Biochemist: The target is a winged helix-turn-helix transcriptional regulator.

Target sequence: MTTQEVARAASVRGGQQERGERDHGEQEHGEQGHNVFAQLCPSREVFAELADKWSMLILMDLALCGPQRFSELQRGIDGVSRKMLTQSLRSLERSGLVLRTVHPETPPRVVYDLLPLGRELAALLAPIGRWTERCTGRIVAAREEFDAAHAEG

Starting minibinder: MDEKRRKFLKMFRILLEILGDKNFEKSFEEFAKEFGIDDPEEYAELWEIVQEARRKFREFLRRLRQ

Backbone model:
């Protein structure tokens, strides 16, 4: 079982081309059977609860930057609203992944940091982060080369 | 400079969403198409990275139980 074989299989399946034709209930039970098989596979339900996209970005930002205040997290995670950030931080605290610490200053300084379990979760996401950083660097470099080649005016 | 970081966060966020997507293969193909991952070796590398992360995440969640 090679990586190329898996990639080609995914390629060939090209969204099944029957997307508009199929009743997902019969031919592709991934969605319809999801309710039954998801209940038999509890990791899916817990995964959905923790798989909030903002939660994972918060974990990675804390892993990379260390303890941060709410405003620092909001600035560091492009596109997150105050409401979404509040909800995700609450969820992470409730799950034992993030610790909220209040330092008694004027005004009080509230800092979020990873608990050991949160660090473990962030570590398993690190390979995706490393790949993404490398790919982003190539995209930016390619744009700079294109722009330089077209700056003849 | 902020451009590189914003691009990183956009791609990273989408890949994280794919980890939890019930239609993983479709979402992965859409990501690869959107960001021009055309090289078979790059595609296969990312596929392996994301599949391993999905496996580890499921195991992590099983350990949580609670």
């Amino acid at each position: 079982m090679t990586t190329q074989e898996v990639a080609r299989a995914a390629s060939v399946r090209g969204g099944q081309q029957e997307r508009g034709e199929r009743d997902h209930g019969e031919q592709e039970h991934g969605e319809q059977g999801h309710n039954v098989f998801a209940q038999l596979c509890p990791s899916r339900e817990v995964f959905a609860e923790l798989a909030d996209k903002w939660s994972m970005l918060i974990l990675m930002d804390l892993a990379l930057c260390g303890p941060q205040r709410f405003s620092e997290l909001q600035r560091g995670i492009d596109g997150v609203s105050r409401k979404m950030l509040t909800q995700s931080l609450r969820s992470l605290e409730r799950s034992g992944l993030v610790l909220r610490t209040v330092h008694p200053e004027t005004p009080p300084r509230v800092v979020y940091d990873l608990l050991p379990l949160g660090r473990e979760l962030a570590a398993l996401l690190a390979p995706i982060g490393r790949w993404t950083e490398r790919c982003t660097g190539r995209i930016v470099a390619a744009r700079e080369e294109f722009d330089a080649a077209h700056a003849e005016g | 400079m902020d451009e590189k970081r914003r691009k990183f966060l956009k791609m990273f966020r989408i890949l994280l969403e794919i980890l939890g997507d019930k239609n993983f293969e479709k979402s992965f193909e859409e990501f690869a198409k959107e960001f021009g991952i055309d090289d078979p070796e790059e595609y296969a590398e990312l596929w392996e990275i994301v599949q391993e992360a999905r496996r580890k995440f499921r195991e992590f969640l099983r350990r949580l139980r609670q």

Structural biologist: All the structures and binding outcomes here are computer predictions, not measurements.

Biochemist: Take binder Arg13 to His, Glu25 to Asp, Arg55 to Glu and Phe60 to Trp. Arg13 lies against the like-charged target Lys53, Glu25 and Arg55 have no lasting contacts, and Phe60, in the third helix, touches target Leu117, Glu120, Leu121 and Leu124. Is predicted binding weaker or stronger?

Structural biologist: Neither, so the starting design remains the baseline. The pose shifts, His13 still meets target Lys53, and the larger Trp60 also reaches target Leu97. Those additions bring no net benefit in this combination.

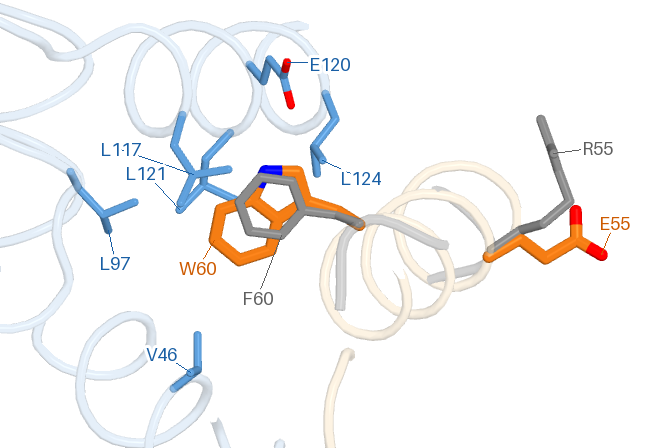
Binder Phe60 to Trp and Arg55 to Glu, with target Leu97, Leu117 and Leu124 and the old binder overlaid on the new pose; old side chains are gray, new ones orange and target residues blue. In every panel, a dashed line is a polar contact in that particular model; a bond that most other predictions lack is treated as absent in the text.

Biochemist: In the first helix, consider Glu3 to Leu, Phe8 to Tyr, Phe12 to Ile and Leu15 to Tyr. Glu3 pairs with target Arg143, Phe8 covers target Gly129 and Thr132, Phe12 meets target Leu57 and Met60, and Leu15 touches target Ile128 and Trp131. Would this variant bind any differently?

Structural biologist: Yes, far more weakly by prediction, with no reliable placement. Removing a salt bridge while reshaping the hydrophobic face may be too disruptive, but the effects can't be separated.

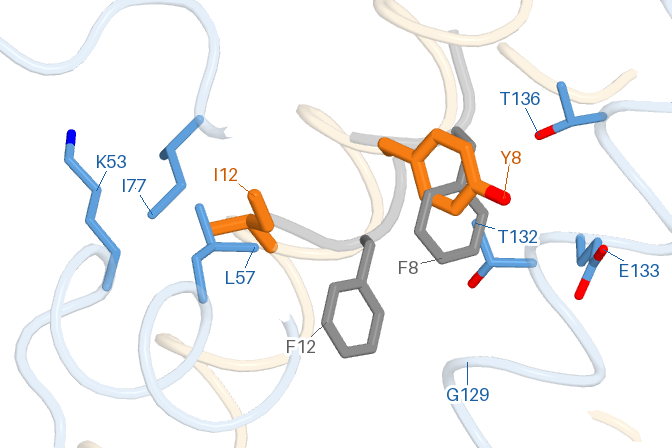
Phe12 to Ile and Phe8 to Tyr, overlaid on the earlier pose beside target Leu57, Gly129 and Thr132.

Biochemist: Glu25, in the second helix, has no regular partner. Gain, loss or no change from Glu25 to Asp alone?

Structural biologist: Essentially no predicted change. Asp25 just grazes target Gly14. The pose moves, and binder Leu19 and Leu61 slip off target Phe47 and Ser43, respectively, at no apparent cost.

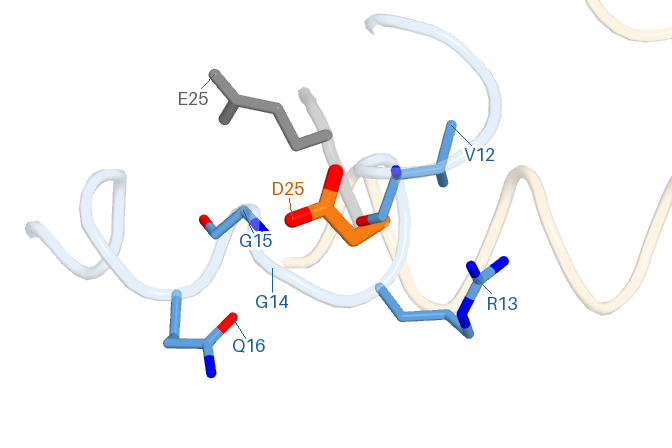
Glu25 to Asp near target Gly14 and Gly15.

Biochemist: Now Glu29 to Pro, Glu42 to Pro, Phe57 to Leu and Phe60 to Leu. Glu29 brushes target Gly14 and Gly15, Glu42 pairs with target Arg138, and both phenylalanines contact target Leu121 and Leu124. Does this help or hurt?

Structural biologist: It hurts predicted binding badly, leaving no dependable pose. Prolines may disturb the helices, a salt bridge becomes impossible, and leucines offer less surface than the rings.

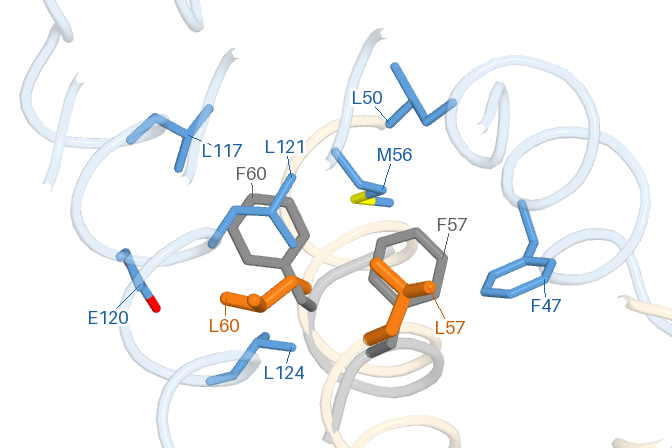
Phe60 to Leu and Phe57 to Leu, overlaid on the earlier pose beside target Phe47, Leu121 and Leu124.

Biochemist: If the unpartnered Glu25 became Arg, would the binder lose grip?

Structural biologist: No, its modelled grip stays about the same. Although the pose shifts, Arg25 finds no lasting partner either. This position seems too peripheral for charge to matter.

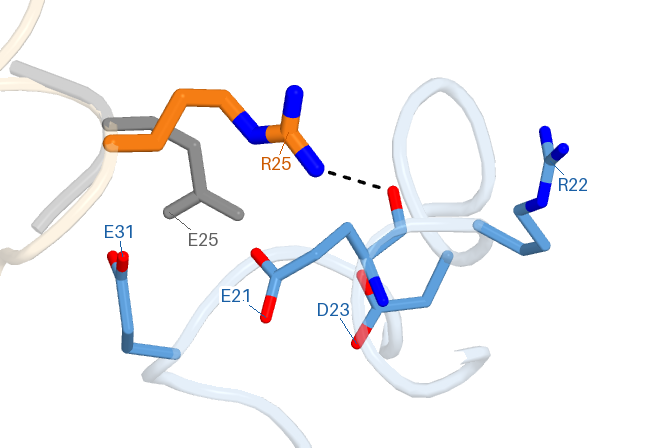
Glu25 to Arg, with target Glu21, Asp23 and Glu31 and the old binder overlaid on the new pose.

Biochemist: Try Lys7 to Tyr, Glu29 to Gly, Ile49 to Met and Phe60 to Tyr. Lys7 rests on target Thr136 and Ile139, Glu29 is marginal, Ile49 meets target Pro127, Ile128 and Trp131, and Phe60 sits among the target leucines. An upgrade over the baseline?

Structural biologist: No, a steep predicted downgrade, without a trustworthy pose. Tyr60 would bring a hydroxyl into greasy surroundings and glycine could loosen the second helix, though neither is tested alone.

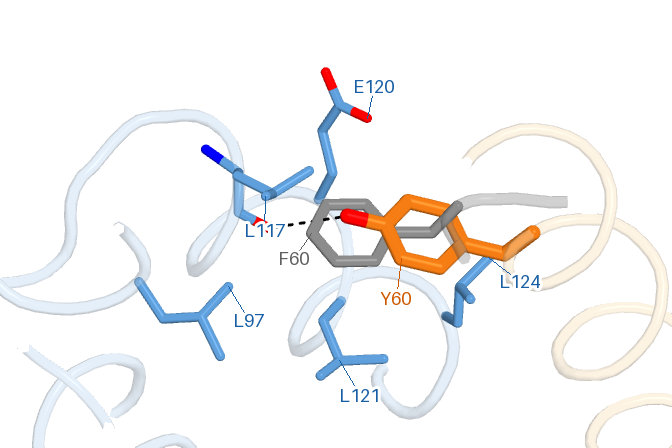
Phe60 to Tyr among target Leu97, Leu117, Leu121 and Leu124.

Biochemist: Next come Arg13 to Lys, Leu15 to Phe, Glu29 to Arg and Phe57 to Ile. Arg13 touches target Lys53, Leu15 target Ile128 and Trp131, and Phe57 target Phe47, Leu121 and Leu124, while Glu29 skims target glycines. Weaker or stronger?

Structural biologist: Weaker, in the prediction. Ile57 meets target Leu124 and Leu125 but misses Phe47 and Leu121, and Phe15 loses target Trp131. In the shifted pose, binder Arg5 gains a salt bridge to target Asp61, while binder Glu3 loses its own. The lost hydrophobic packing probably outweighs the gains.

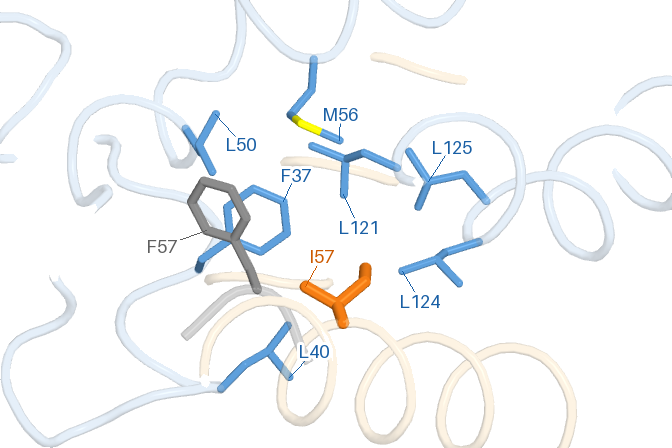
Phe57 to Ile near target Leu121, Leu124 and Leu125.

Biochemist: What about Lys4 to Tyr, Lys22 to His, Glu42 to Gly and Ile49 to Met? Lys4 touches target Val140, Lys22 grazes target Glu31, Glu42 pairs with target Arg138, and Ile49 lies against target Trp131. Would binding differ?

Structural biologist: Yes, it is predicted to be much weaker, with no credible placement. Gly42 gives up a salt bridge. Met49 features in both this and an earlier large loss, but never alone.

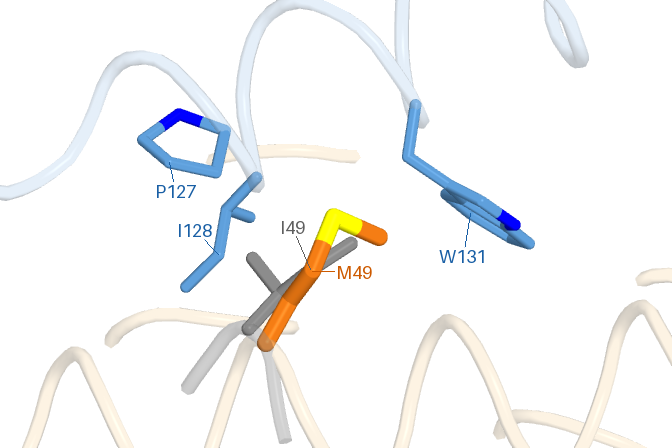
Ile49 to Met beside target Pro127, Ile128 and Trp131.

Biochemist: Consider Glu17 to Trp, Arg58 to Asn, Phe60 to Ser and Arg63 to Gln. Glu17 and Arg58 lack regular partners, Phe60 occupies the target's leucine patch, and Arg63 pairs with target Glu120. Gain, loss or no change?

Structural biologist: A large predicted loss, and the pose is uncertain. Serine probably leaves that hydrophobic patch unfilled, and glutamine cannot form the neighbouring salt bridge.

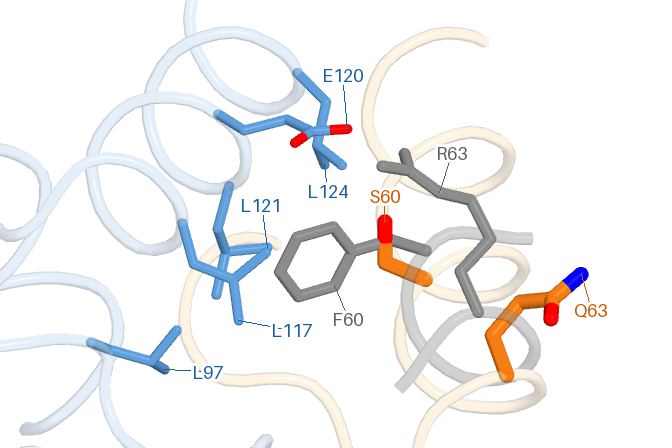
Phe60 to Ser and Arg63 to Gln, overlaid on the earlier pose beside target Leu117, Glu120 and Leu124.

Biochemist: And Arg13 to Gly, Asn23 to Asp, Phe60 to His and Arg63 to Lys? Asn23 is a loop residue without a partner; the others contact target Lys53, the leucine patch and Glu120, respectively. Help or hurt?

Structural biologist: It hurts greatly in the model, which settles on no convincing pose. Lys63 preserves the charge, but histidine may be too polar at 60, and glycine may destabilize the first helix.

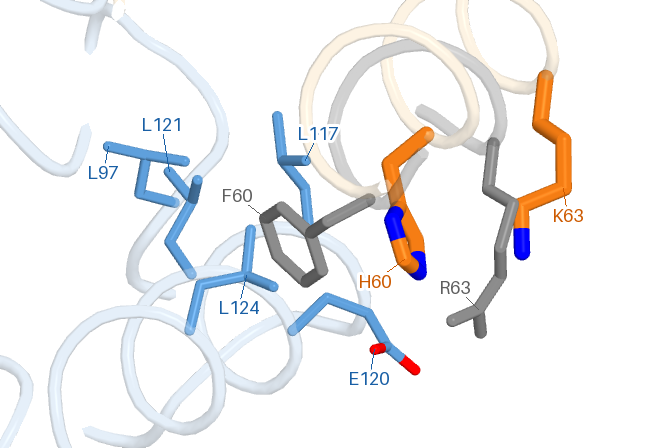
Phe60 to His and Arg63 to Lys near target Leu117, Glu120 and Leu121.

Biochemist: Binder Tyr43, in the third helix, makes no sustained target contact. Would Tyr43 to Pro cost any grip?

Structural biologist: Yes, the predicted grip loosens drastically, with no reliable pose. Target contacts don't explain it. Proline lacks the backbone hydrogen a helix uses for bonding, so it probably distorts the scaffold supporting the interface.

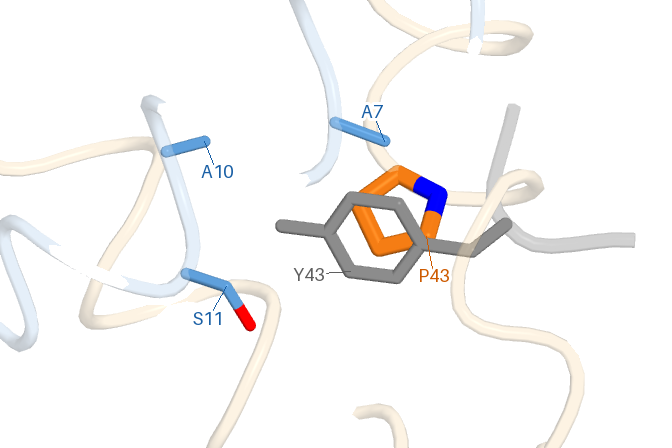
Tyr43 to Pro, overlaid on the earlier pose with target Ala7, Ala10 and Ser11.

Biochemist: Take Met1 to Pro, Leu16 to Val, Glu17 to Gln and Phe60 to Trp. Met1 and Glu17 have no fixed partners, Leu16 touches target Met56 and Leu125, and Phe60 covers the leucine patch. Is that an upgrade?

Structural biologist: Yes, a predicted upgrade, and all four substitutions enter the baseline. The pose shifts, Val16 keeps its predecessor's partners, and Gln17 brushes target Phe47. Trp60 reaches target Leu97 and hydrogen-bonds to the backbone of target Leu117. An indole suits a greasy site with an available backbone oxygen, but Trp60 appeared earlier without a gain or that bond, so it can't take sole credit.

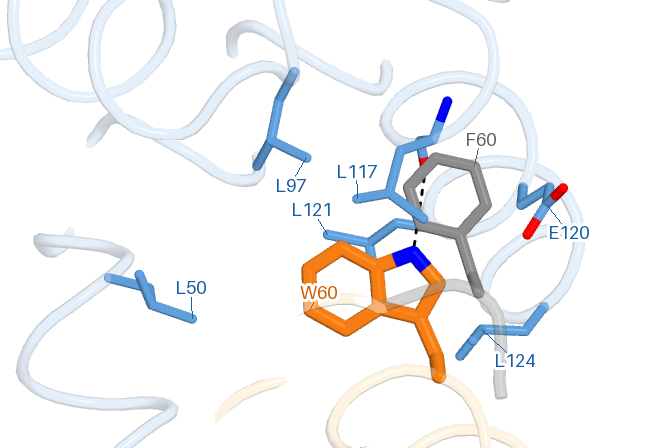
Phe60 to Trp among target Leu50, Leu97, Leu117 and Leu121.

Biochemist: From there, Lys7 to Gln, Glu29 to Asn, Ala53 to Leu and Arg58 to Tyr. Lys7 touches target Thr136 and Ile139, Glu29 is free, Ala53 sits against target Ile128, and Arg58 grazes target Leu40. Weaker or stronger?

Structural biologist: Much weaker, as modelled. Leu53 adds target Leu124 and Leu125, but Gln7 loses target Ile139 and binder Trp60 loses its hydrogen bond. Extra bulk at 53 may keep the helix from seating closely.

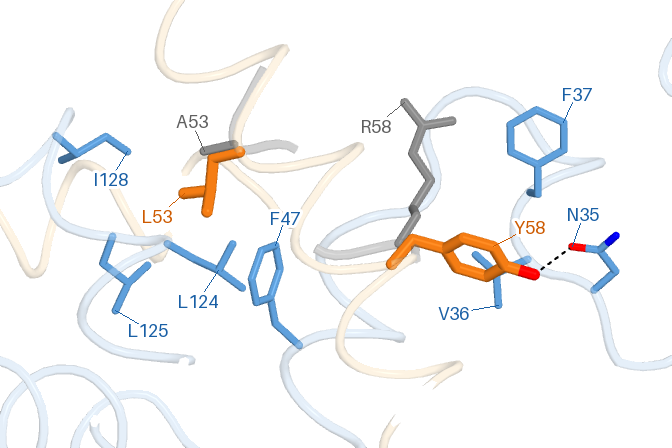
Ala53 to Leu and Arg58 to Tyr near target Phe47, Leu124 and Ile128, with the old binder overlaid on the new pose.

Biochemist: Now Phe8 to Tyr, Leu9 to Val, Leu46 to Phe and Leu61 to Arg. Phe8 covers target Gly129, Thr132 and Glu133; the leucines touch target Leu57, Trp131 and Val46, respectively. Any difference from the baseline?

Structural biologist: Yes, far weaker predicted binding. Tyr8 and Phe46 retain their partners, but Val9 only skims the target, and Arg61 trades target Val46 for Ser43 and Phe47. The pose moves and Trp60's hydrogen bond disappears. Thinner packing and a charge beside hydrophobic surface may both contribute.

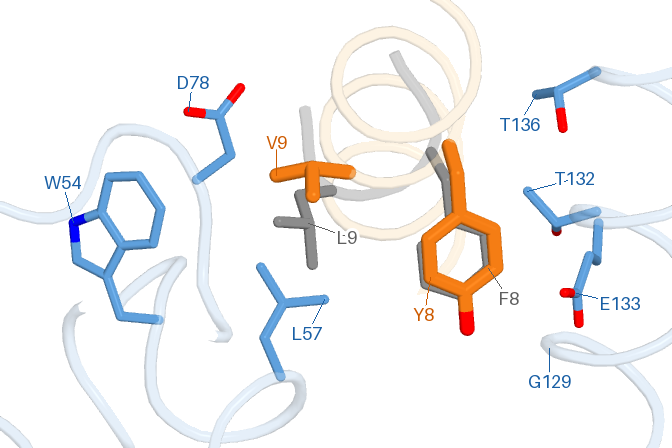
Phe8 to Tyr and Leu9 to Val near target Leu57, Gly129 and Thr132.

Biochemist: Consider Lys4 to Arg, Leu9 to Ile, Ile18 to Leu and Arg58 to Leu. Lys4 touches target Thr136 and Val140, Leu9 meets target Leu57, Ile18 has no partner, and Arg58 brushes target Leu40. Gain, loss or no change?

Structural biologist: A predicted gain, and this variant becomes the baseline. Arg4 forms a salt bridge with target Glu133, Ile9 adds target Asp78, and Leu58 rests on target Phe37. Arginine's reach and the extra packing plausibly help, though their shares are unknown.

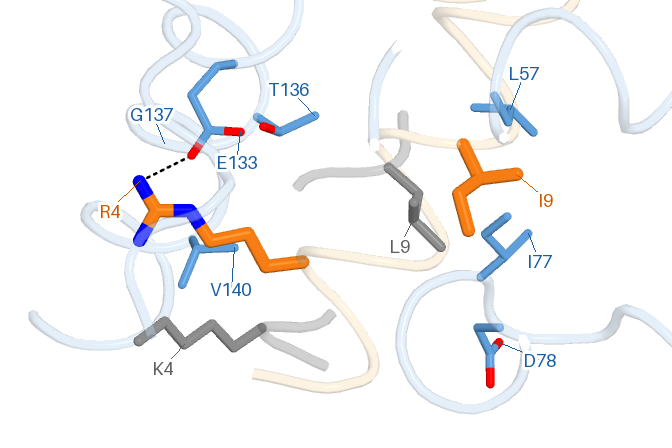
Lys4 to Arg and Leu9 to Ile near target Leu57, Asp78, Glu133 and Val140.

Biochemist: Next, Arg13 to Glu, Trp47 to Tyr, Ala53 to Gln and Trp60 to Asn. Arg13 meets target Lys53, Trp47 has no partner, Ala53 touches target Ile128, and Trp60 fills the leucine patch. Does it help or hurt?

Structural biologist: It hurts predicted binding severely. The pose shifts, and Asn60 retains only target Leu117. Glu13 and Gln53 widen their contacts, but these probably can't replace a large buried ring.

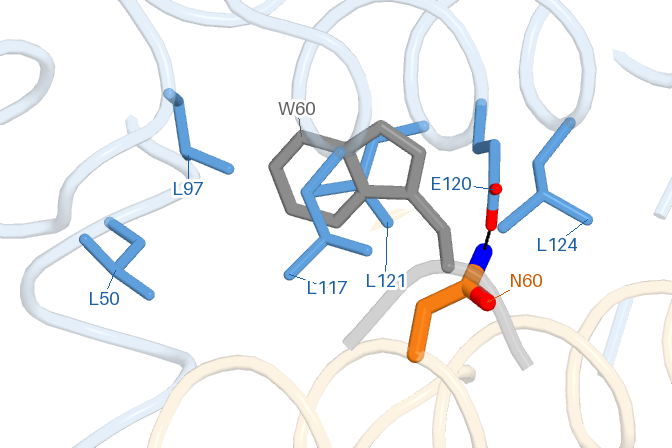
Trp60 to Asn among target Leu97, Leu117, Leu121 and Leu124.

Biochemist: Try Glu42 to Trp, Trp47 to Tyr, Phe57 to Met and Arg65 to Met. Glu42 touches target Trp131 and pairs with Arg138, Trp47 is unengaged, Phe57 meets target Phe47 and Leu121, and Arg65 grazes target Val46. Would the grip loosen?

Structural biologist: No, the computed grip is about the same, so the baseline stands. Trp42 spreads across target Trp131, Arg134, Cys135 and Arg138, perhaps offsetting the lost salt bridge. Met57 keeps the phenylalanine's partners, and Met65 settles against target Val46.

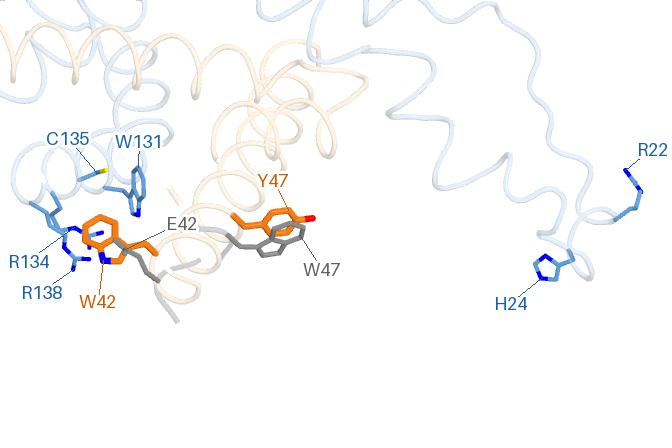
Glu42 to Trp and Trp47 to Tyr, with target Trp131, Arg134 and Arg138.

Biochemist: What about Arg4 to Gln, Leu15 to Phe, Ile37 to Thr and Glu45 to Asp? Arg4 and Glu45 pair with target Glu133 and Arg134, respectively, while Leu15 and Ile37 flank target Trp131. An upgrade?

Structural biologist: No, a major predicted downgrade, lacking a dependable pose. Gln4 is uncharged, Asp45 has less reach, and the hydrophobic cradle around target Trp131 is altered. Any of these could matter.

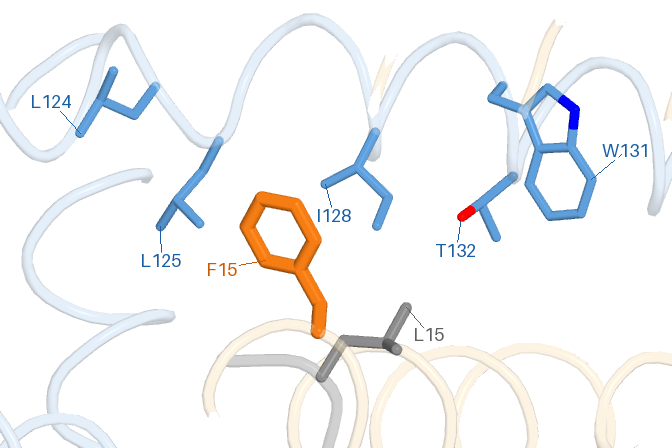
Leu15 to Phe near target Ile128 and Trp131.

Biochemist: Binder Arg13, in the first helix, lies against target Lys53. Weaker or stronger with Arg13 to His alone?

Structural biologist: Stronger by prediction, so it is kept. His13 touches target Met56 as well as Lys53. A compact, mostly neutral ring may sit more comfortably beside a lysine. The same substitution brought no net gain in an earlier combination, so context may matter.

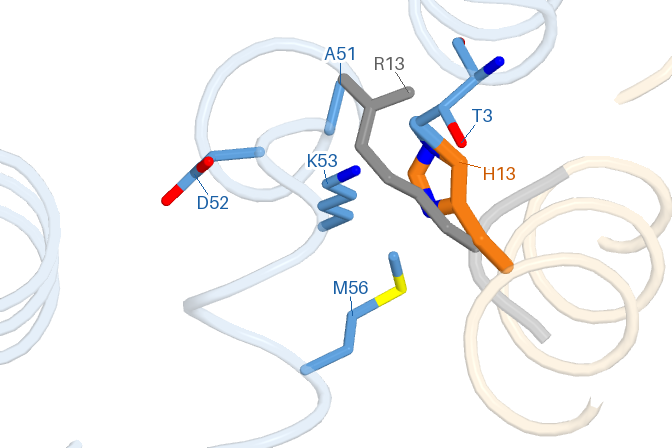
Arg13 to His beside target Lys53 and Met56.

Biochemist: Which design comes out best overall?

Structural biologist: That last variant, with a confidently modelled interface and far better predicted binding than the start. It carries Pro1, Arg4, Ile9, His13, Val16, Gln17, Leu18, Leu58 and Trp60.

Final sequence: PDERRRKFIKMFHILVQLLGDKNFEKSFEEFAKEFGIDDPEEYAELWEIVQEARRKFLEWLRRLRQ

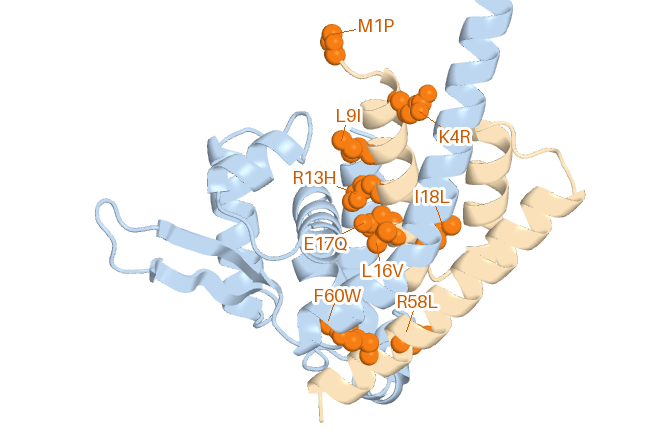
The final complex, with the target pale blue, the binder pale orange and side chains that differ from the start as orange spheres.

Biochemist: So what does this target want from a binder?

Structural biologist: The predictions favor a broad hydrophobic face built from the first and third helices. Binder Phe8 and Phe12 cover the surface around target Gly129, while binder Met11, Leu15, Phe31, Ile37, Leu46 and Ile49 surround target Trp131. Position 60 suits a large hydrophobic ring, with tryptophan able to bond to the backbone of target Leu117. Binder position 57 seems to need reach toward target Phe47 and Leu121, which phenylalanine or methionine supplies.

At the rim, the best design pairs binder Glu3, Glu42, Glu45 and Arg63 with target Arg143, Arg138, Arg134 and Glu120, respectively, and histidine is favored over arginine at binder position 13. Position 25 tolerates either charge.

The predictions argue against proline at binder position 43, even though it sits outside the contacts. More tentatively, because these substitutions come in groups, they disfavor small or polar residues at 60, bulk at 53, phenylalanine at 15 and a charge at 61.